Student: The site on this PemK-like, MazF-like toxin from Burkholderiales mixes greasy rings with lysines and exposed backbone. How does a nanobody cover the former while giving the polar groups partners?

The target: MAAPSKDGRIQPGCTLLIPSGPNGKSHLFVVVMDSRVINGQEHLLLASFSTVKKDLPHDKTCLVKANEHPFVHVESFVSYSQLRSETVEHVLARLDDGVFTVKSAISTTLLARIKAGLTAGRVPRYIKDDWGV

The starting nanobody: QVQLVESGGGLVQAGGSLRLSCAASGFTFRIITMWWYRQAPGKEREWVAAINVPGGTTWYADSVKGRFTISRDNAKNTVYLQMNSLKPEDTAVYYCNVDELVEGLSFEDYWGQGTQVTVSA

Modelled complex:
């Protein structure tokens, strides 16, 4: 069997729709970079988007225009403070049982911009430490 | 309650064409994206085409670009997949999938029951 980290559904730029609230709501997450071994297990780094709202401050590190992806229907930003580190094993299990859904990949240009923002965005300390960013 | 009904599947020879339809009803909020997925025996379900409702922008998987066309009829809440130049590799159950915008970038995700497409050599 091929190595789990090489599964085509979890390569950099791939997106997953993930249930993330008690009301059954789902959010889109992007696989930011190649998997990395952390504490003996392979992990993925997942980024999400949030809408820009007129009266609220937001992380301006990586702004995303409407229609850069099917799910980005209005001006949005990458939520570096909400970056998630998840084991490859967990993500593949949720894909296999249908809880997570693969959506279209982001463009290579947007992926490059997201990766570039890891050094300037509001990234949680433990993510910086685990992922060397 | 949201219902998605696919139709238009069948048996076709390689090089032929089929048009799939997916009629959607029962939504509380606005449908933002509509997708076609397919799943061949022993393989993972994969998306092949997407269209957003605002603006009508389309996206295609590389394996179907130039052969498949997604379109919609907003008056009928129906999405179509025109499949041309069909290959045996296109044999799969095709599923309609829609995302209803709840708020911000938070969605409800719905699936149809699927329609079989079989492409003979």

Tutor: We can compare replacements in the nanobody, each candidate against the incumbent, the best design so far. All structures and binding changes here are computed predictions, not observations. Numbering runs sequentially along each chain, without an antibody scheme.

Student: Phe107 in CDR3 touches the target's Phe71 and makes a backbone hydrogen bond with its Ser26. What does F107I do?

Tutor: It scores far below the incumbent. Isoleucine keeps both interactions and reaches the target's Leu17 and His27, though binder Ser106 loses His27. A branched chain may be a poor substitute for a flat ring against Phe71.

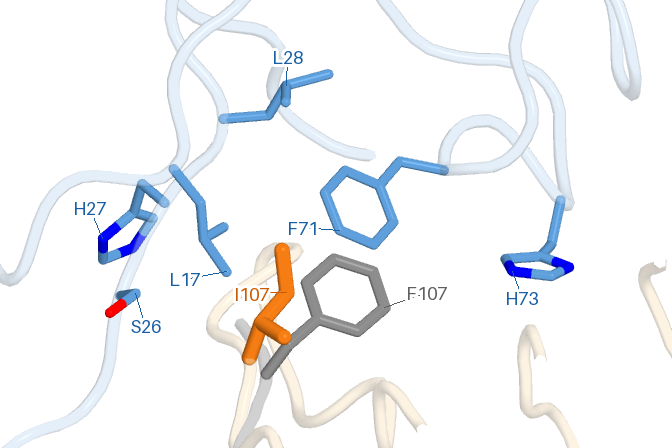
F107I near target Leu17, Ser26, His27 and Phe71, with the old side chain gray, the new one orange and target residues blue. Throughout, dashed lines are the polar contacts of just the one model drawn; the description keeps to bonds found in a majority of the models.

Student: And T33E, where a CDR1 threonine rests against the target's Pro70?

Tutor: That ranks far lower, and no reliable binding pose emerges. A longer, charged side chain is plausibly hard to accommodate beside a nonpolar proline.

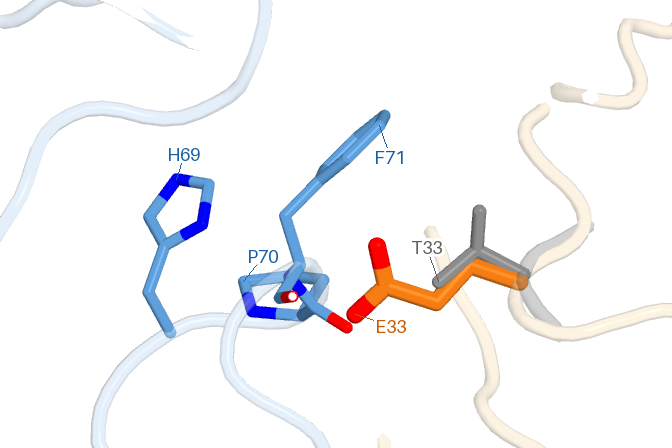
T33E, laid onto the incumbent's pose, near target His69, Pro70 and Phe71.

Student: What about F107L, another replacement for the ring beside the target's Phe71?

Tutor: This candidate also falls far below the incumbent. Its pose is too uncertain to interpret, but two aliphatic substitutes now suggest that hydrophobicity alone is insufficient here.

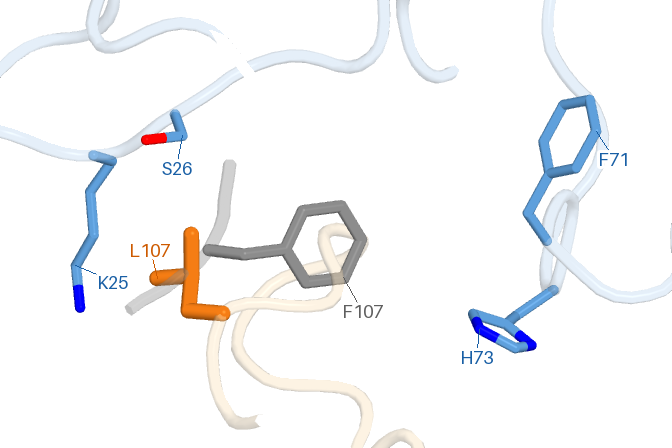
F107L with target Lys25, Ser26, Phe71 and His73.

Student: Take N52D/D109N. Asn52 in CDR2 hydrogen-bonds to the target's Asn67, while Asp109 in CDR3 touches its Leu17 and forms a salt bridge with its Lys103.

Tutor: The pair ranks far lower. Asp52 only grazes Asn67, and Asn109 keeps Leu17 without the salt bridge. Either lost polar interaction could matter, as could the new charge at 52; this candidate cannot separate them.

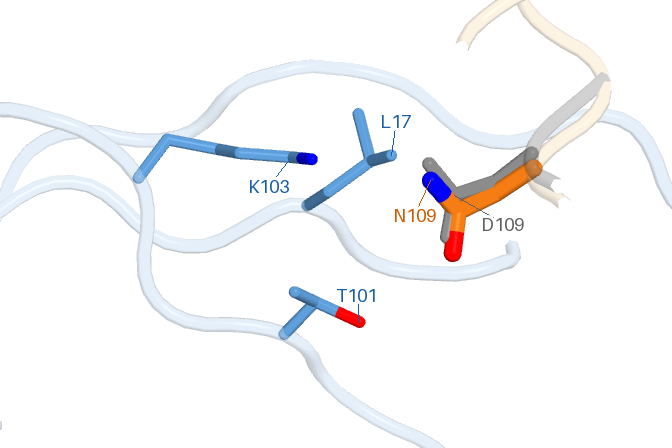
D109N with target Leu17, Thr101 and Lys103.

Student: Leu105 in CDR3 lies against the target's Phe49, Ser50 and Thr51. How does L105I fare?

Tutor: It scores far below the incumbent. Isoleucine retains Phe49 and Ser50 but trades Thr51 for His27. Branching next to the backbone probably fits this spot poorly.

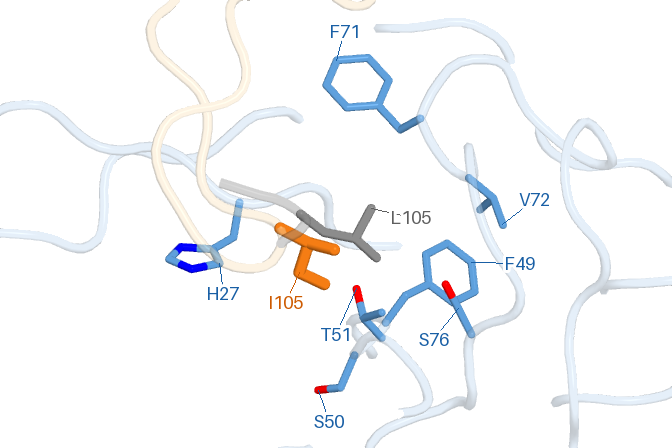
L105I among target His27, Phe49, Ser50, Thr51 and Phe71.

Student: And L101Y, at the CDR3 leucine touching the target's His73?

Tutor: It ranks about level, so the incumbent stays. Tyrosine also contacts His73, and its ring and hydroxyl apparently add little.

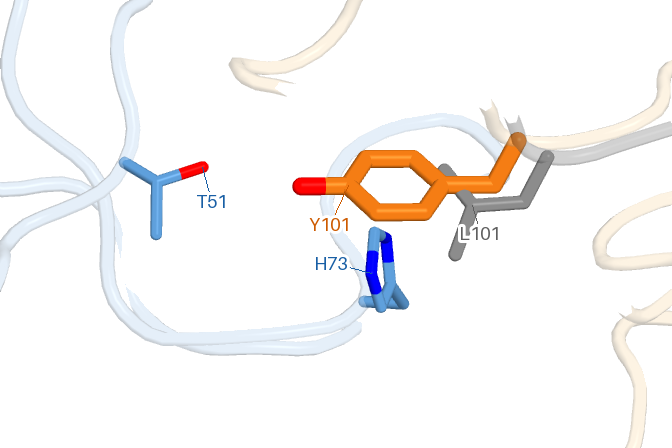
L101Y beside target Thr51 and His73.

Student: Thr57 in CDR2 only brushes the target's Asn67. What happens with T57G?

Tutor: It ranks higher and becomes the incumbent. Glycine makes no lasting target contact, but binder Asn52 gains a hydrogen bond to the backbone of the target's Pro70. The added flexibility may let CDR2 settle differently.

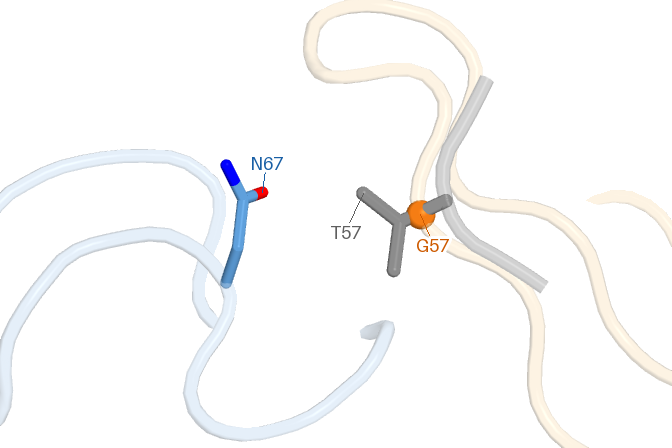
T57G near target Asn67.

Student: With Gly57 in place, what of L105M, at the leucine on the target's Phe49, Ser50 and Thr51?

Tutor: This scores above the incumbent and is carried forward. Methionine keeps those partners and adds the target's Phe71, while binder Gly104 makes a backbone hydrogen bond to the target's His73. A flexible, unbranched chain seems to follow this surface better than leucine or isoleucine.

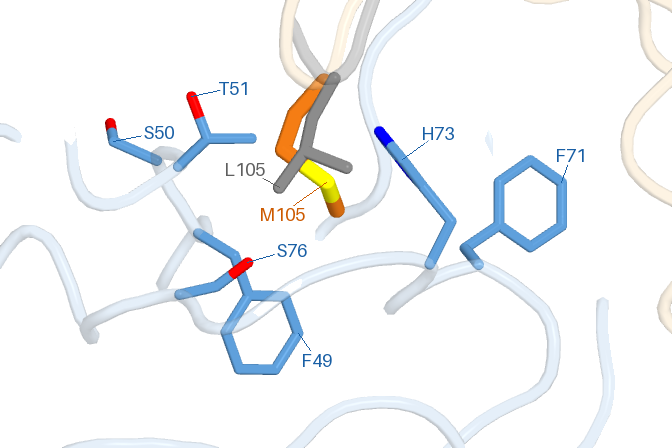
L105M among target Phe49, Ser50, Thr51, Phe71 and His73.

Student: Now consider E108R/D109S in CDR3. Glu108 forms a salt bridge with the target's Lys25, and Asp109 has its Leu17 contact and Lys103 bridge.

Tutor: The candidate ranks higher, and both replacements join the incumbent. Arg108 hydrogen-bonds to the backbone of the target's Asn23, while Ser109 only skims Leu17 and Lys103. Both bridges are gone, perhaps cheaply, since exposed ion pairs compete with water. Neither replacement can be credited alone, but losing the Asp109 bridge now seems an incomplete explanation for N52D/D109N.

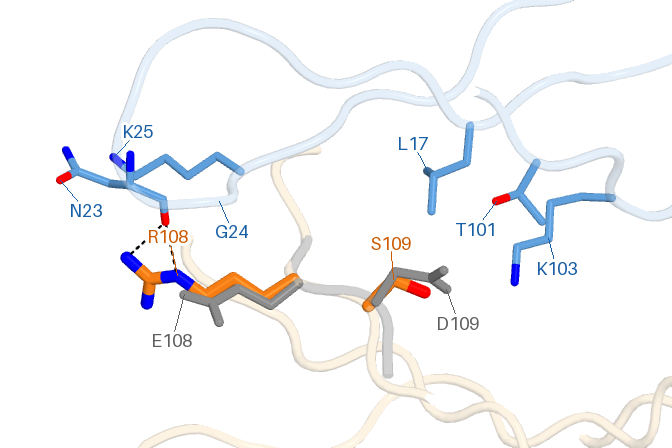
E108R/D109S with target Leu17, Asn23, Lys25 and Lys103.

Student: What about L101P/R108Y, changing the leucine on the target's His73 and the arginine bonded to its Asn23?

Tutor: Together they score below the incumbent. Pro101 has no stable target contact, and Tyr108 lies against the target's Gly24 and Lys25 without the Asn23 bond. Binder Ile32 and Gly104 also lose His73. Proline may distort CDR3, although the tyrosine could equally be responsible.

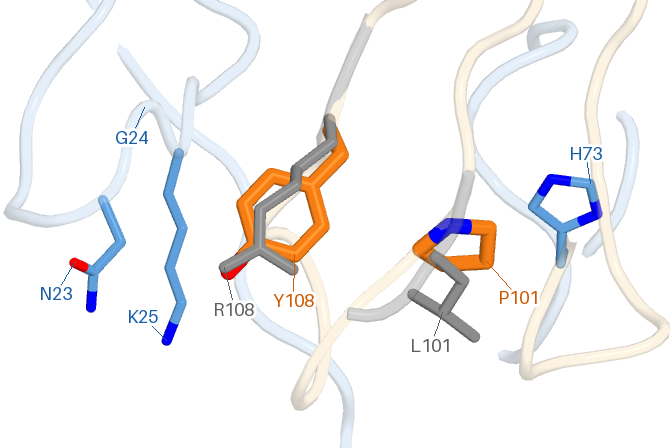
L101P/R108Y with target Asn23, Gly24, Lys25 and His73.

Student: And G104K/F107L? In CDR3, Gly104 bonds to the target's His73 through its backbone, and Phe107 now touches both Phe71 and His73 while bonding to Ser26.

Tutor: It ranks lower. Lys104 loses the His73 bond and only grazes the target's Thr51. Leu107 keeps Ser26 and Phe71 but not His73, and binder Met105 loses Thr51 and Phe71. That fits a preference for the ring at 107, though the lysine's share is unknown.

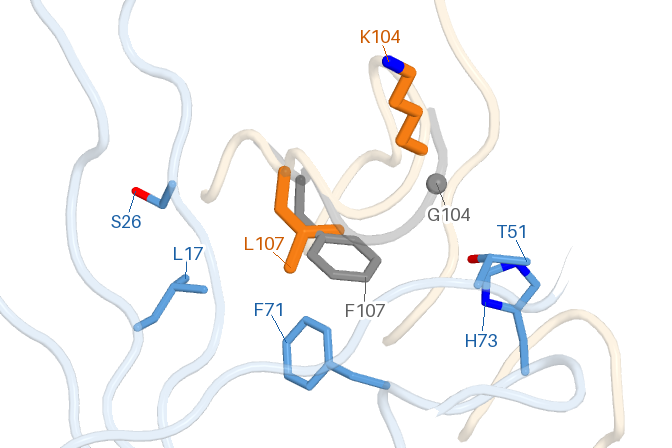
G104K/F107L with target Ser26, Thr51, Phe71 and His73.

Student: Trp35, at the end of CDR1, spans the target's Pro70, Phe71, Lys103 and Ser104. How does W35V do?

Tutor: The candidate lands far below the incumbent. Valine holds no steady target contact, and binder Tyr37 loses the target's Thr101. Removing the broad indole probably leaves a gap in the middle of the interface.

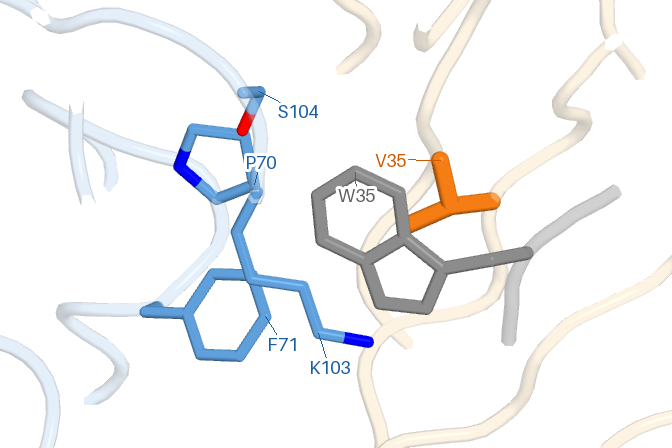
W35V with target Pro70, Phe71, Lys103 and Ser104.

Student: What about W35E/W59L, replacing that same tryptophan along with the CDR2 one on the target's His69 and Pro70?

Tutor: This ranks far lower too. Glu35 makes only glancing contact with the target's Phe71 and Lys103, forming no salt bridge, and Leu59 keeps just Pro70. Given W35V, losing Trp35 could be enough to explain it, though position 59 may contribute.

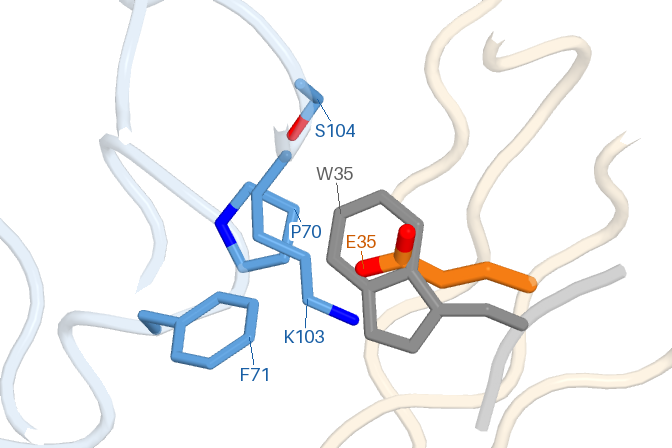
W35E with target Pro70, Phe71, Lys103 and Ser104.

Student: Ala50 in CDR2 is at the fringe of the target's Pro70, and Gly104 has its backbone bond to His73. What comes of A50G/G104D?

Tutor: It scores about even with the incumbent and is not kept. Gly50 has no persistent target contact. Asp104 gives up His73, hydrogen-bonds to both the side chain and backbone of the target's Thr51, and touches its Lys53. Gains and losses may cancel, but position 104 evidently can carry a side chain.

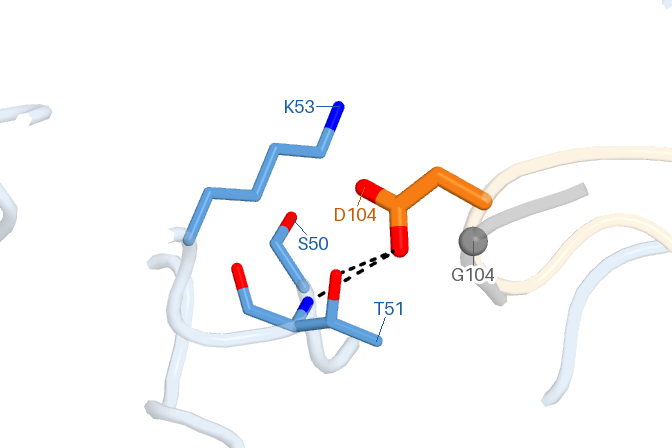
G104D with target Ser50, Thr51 and Lys53.

Student: And W59I, changing only the tryptophan on the target's His69 and Pro70?

Tutor: Its rank is essentially unchanged, and the incumbent remains. Ile59 merely brushes the target's Ser104, and binder Thr33 and Trp35 lose Pro70. The contacts do not explain why this costs so little. It does point toward position 35 as the main trouble in W35E/W59L.

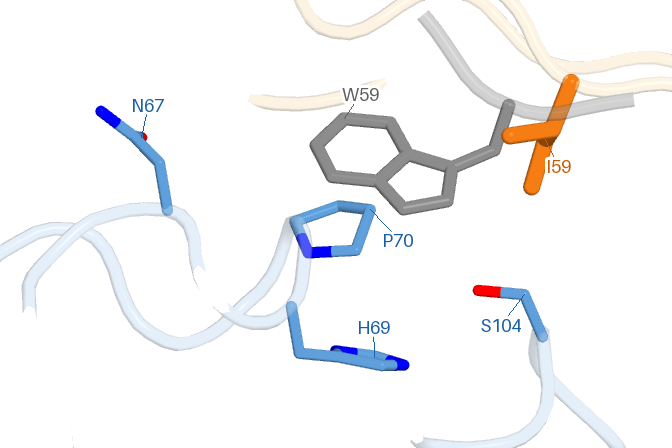
W59I with target Asn67, His69, Pro70 and Ser104.

Student: Which design comes out best overall?

Tutor: The one carrying T57G/L105M/E108R/D109S. It ranks far higher than the start, and its interface is predicted with confidence.

Its sequence: QVQLVESGGGLVQAGGSLRLSCAASGFTFRIITMWWYRQAPGKEREWVAAINVPGGGTWYADSVKGRFTISRDNAKNTVYLQMNSLKPEDTAVYYCNVDELVEGMSFRSYWGQGTQVTVSA

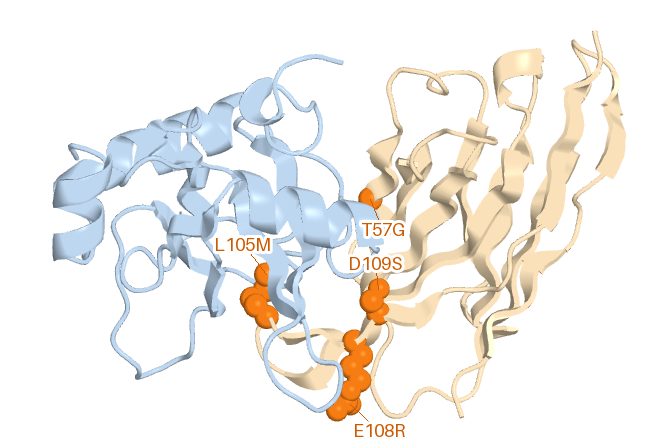
The final complex, with the target pale blue, the binder pale orange and side chains that differ from the start as orange spheres.

Student: So what does this target want from a binder?

Tutor: The predictions favor a hydrophobic core around the target's Pro70 and Phe71. The binder supplies tryptophan at 35, phenylalanine at 107 and flexible methionine at 105, which also covers the target's Phe49 to Thr51, with a small, neutral threonine at 33.

Around that core, the modelled interface keeps backbone hydrogen bonds from binder Phe107 to target Ser26 and from binder Asn52 to target Pro70, while binder Asn97 and Asp99 partner the target's Lys103. Those last two are never varied, so their importance is untested. Glycine is favored at 57, and arginine at 108 together with serine at 109. Position 59 tolerates isoleucine, and 101 tolerates tyrosine.

The predictions argue against shrinking Trp35, removing the ring at 107, putting isoleucine at 105 or placing glutamate at 33. Aspartate at 52, proline at 101, lysine at 104 and tyrosine at 108 are suspect, but appear only in pairs. Fit around the target's Phe71 appears to matter more than keeping every salt bridge.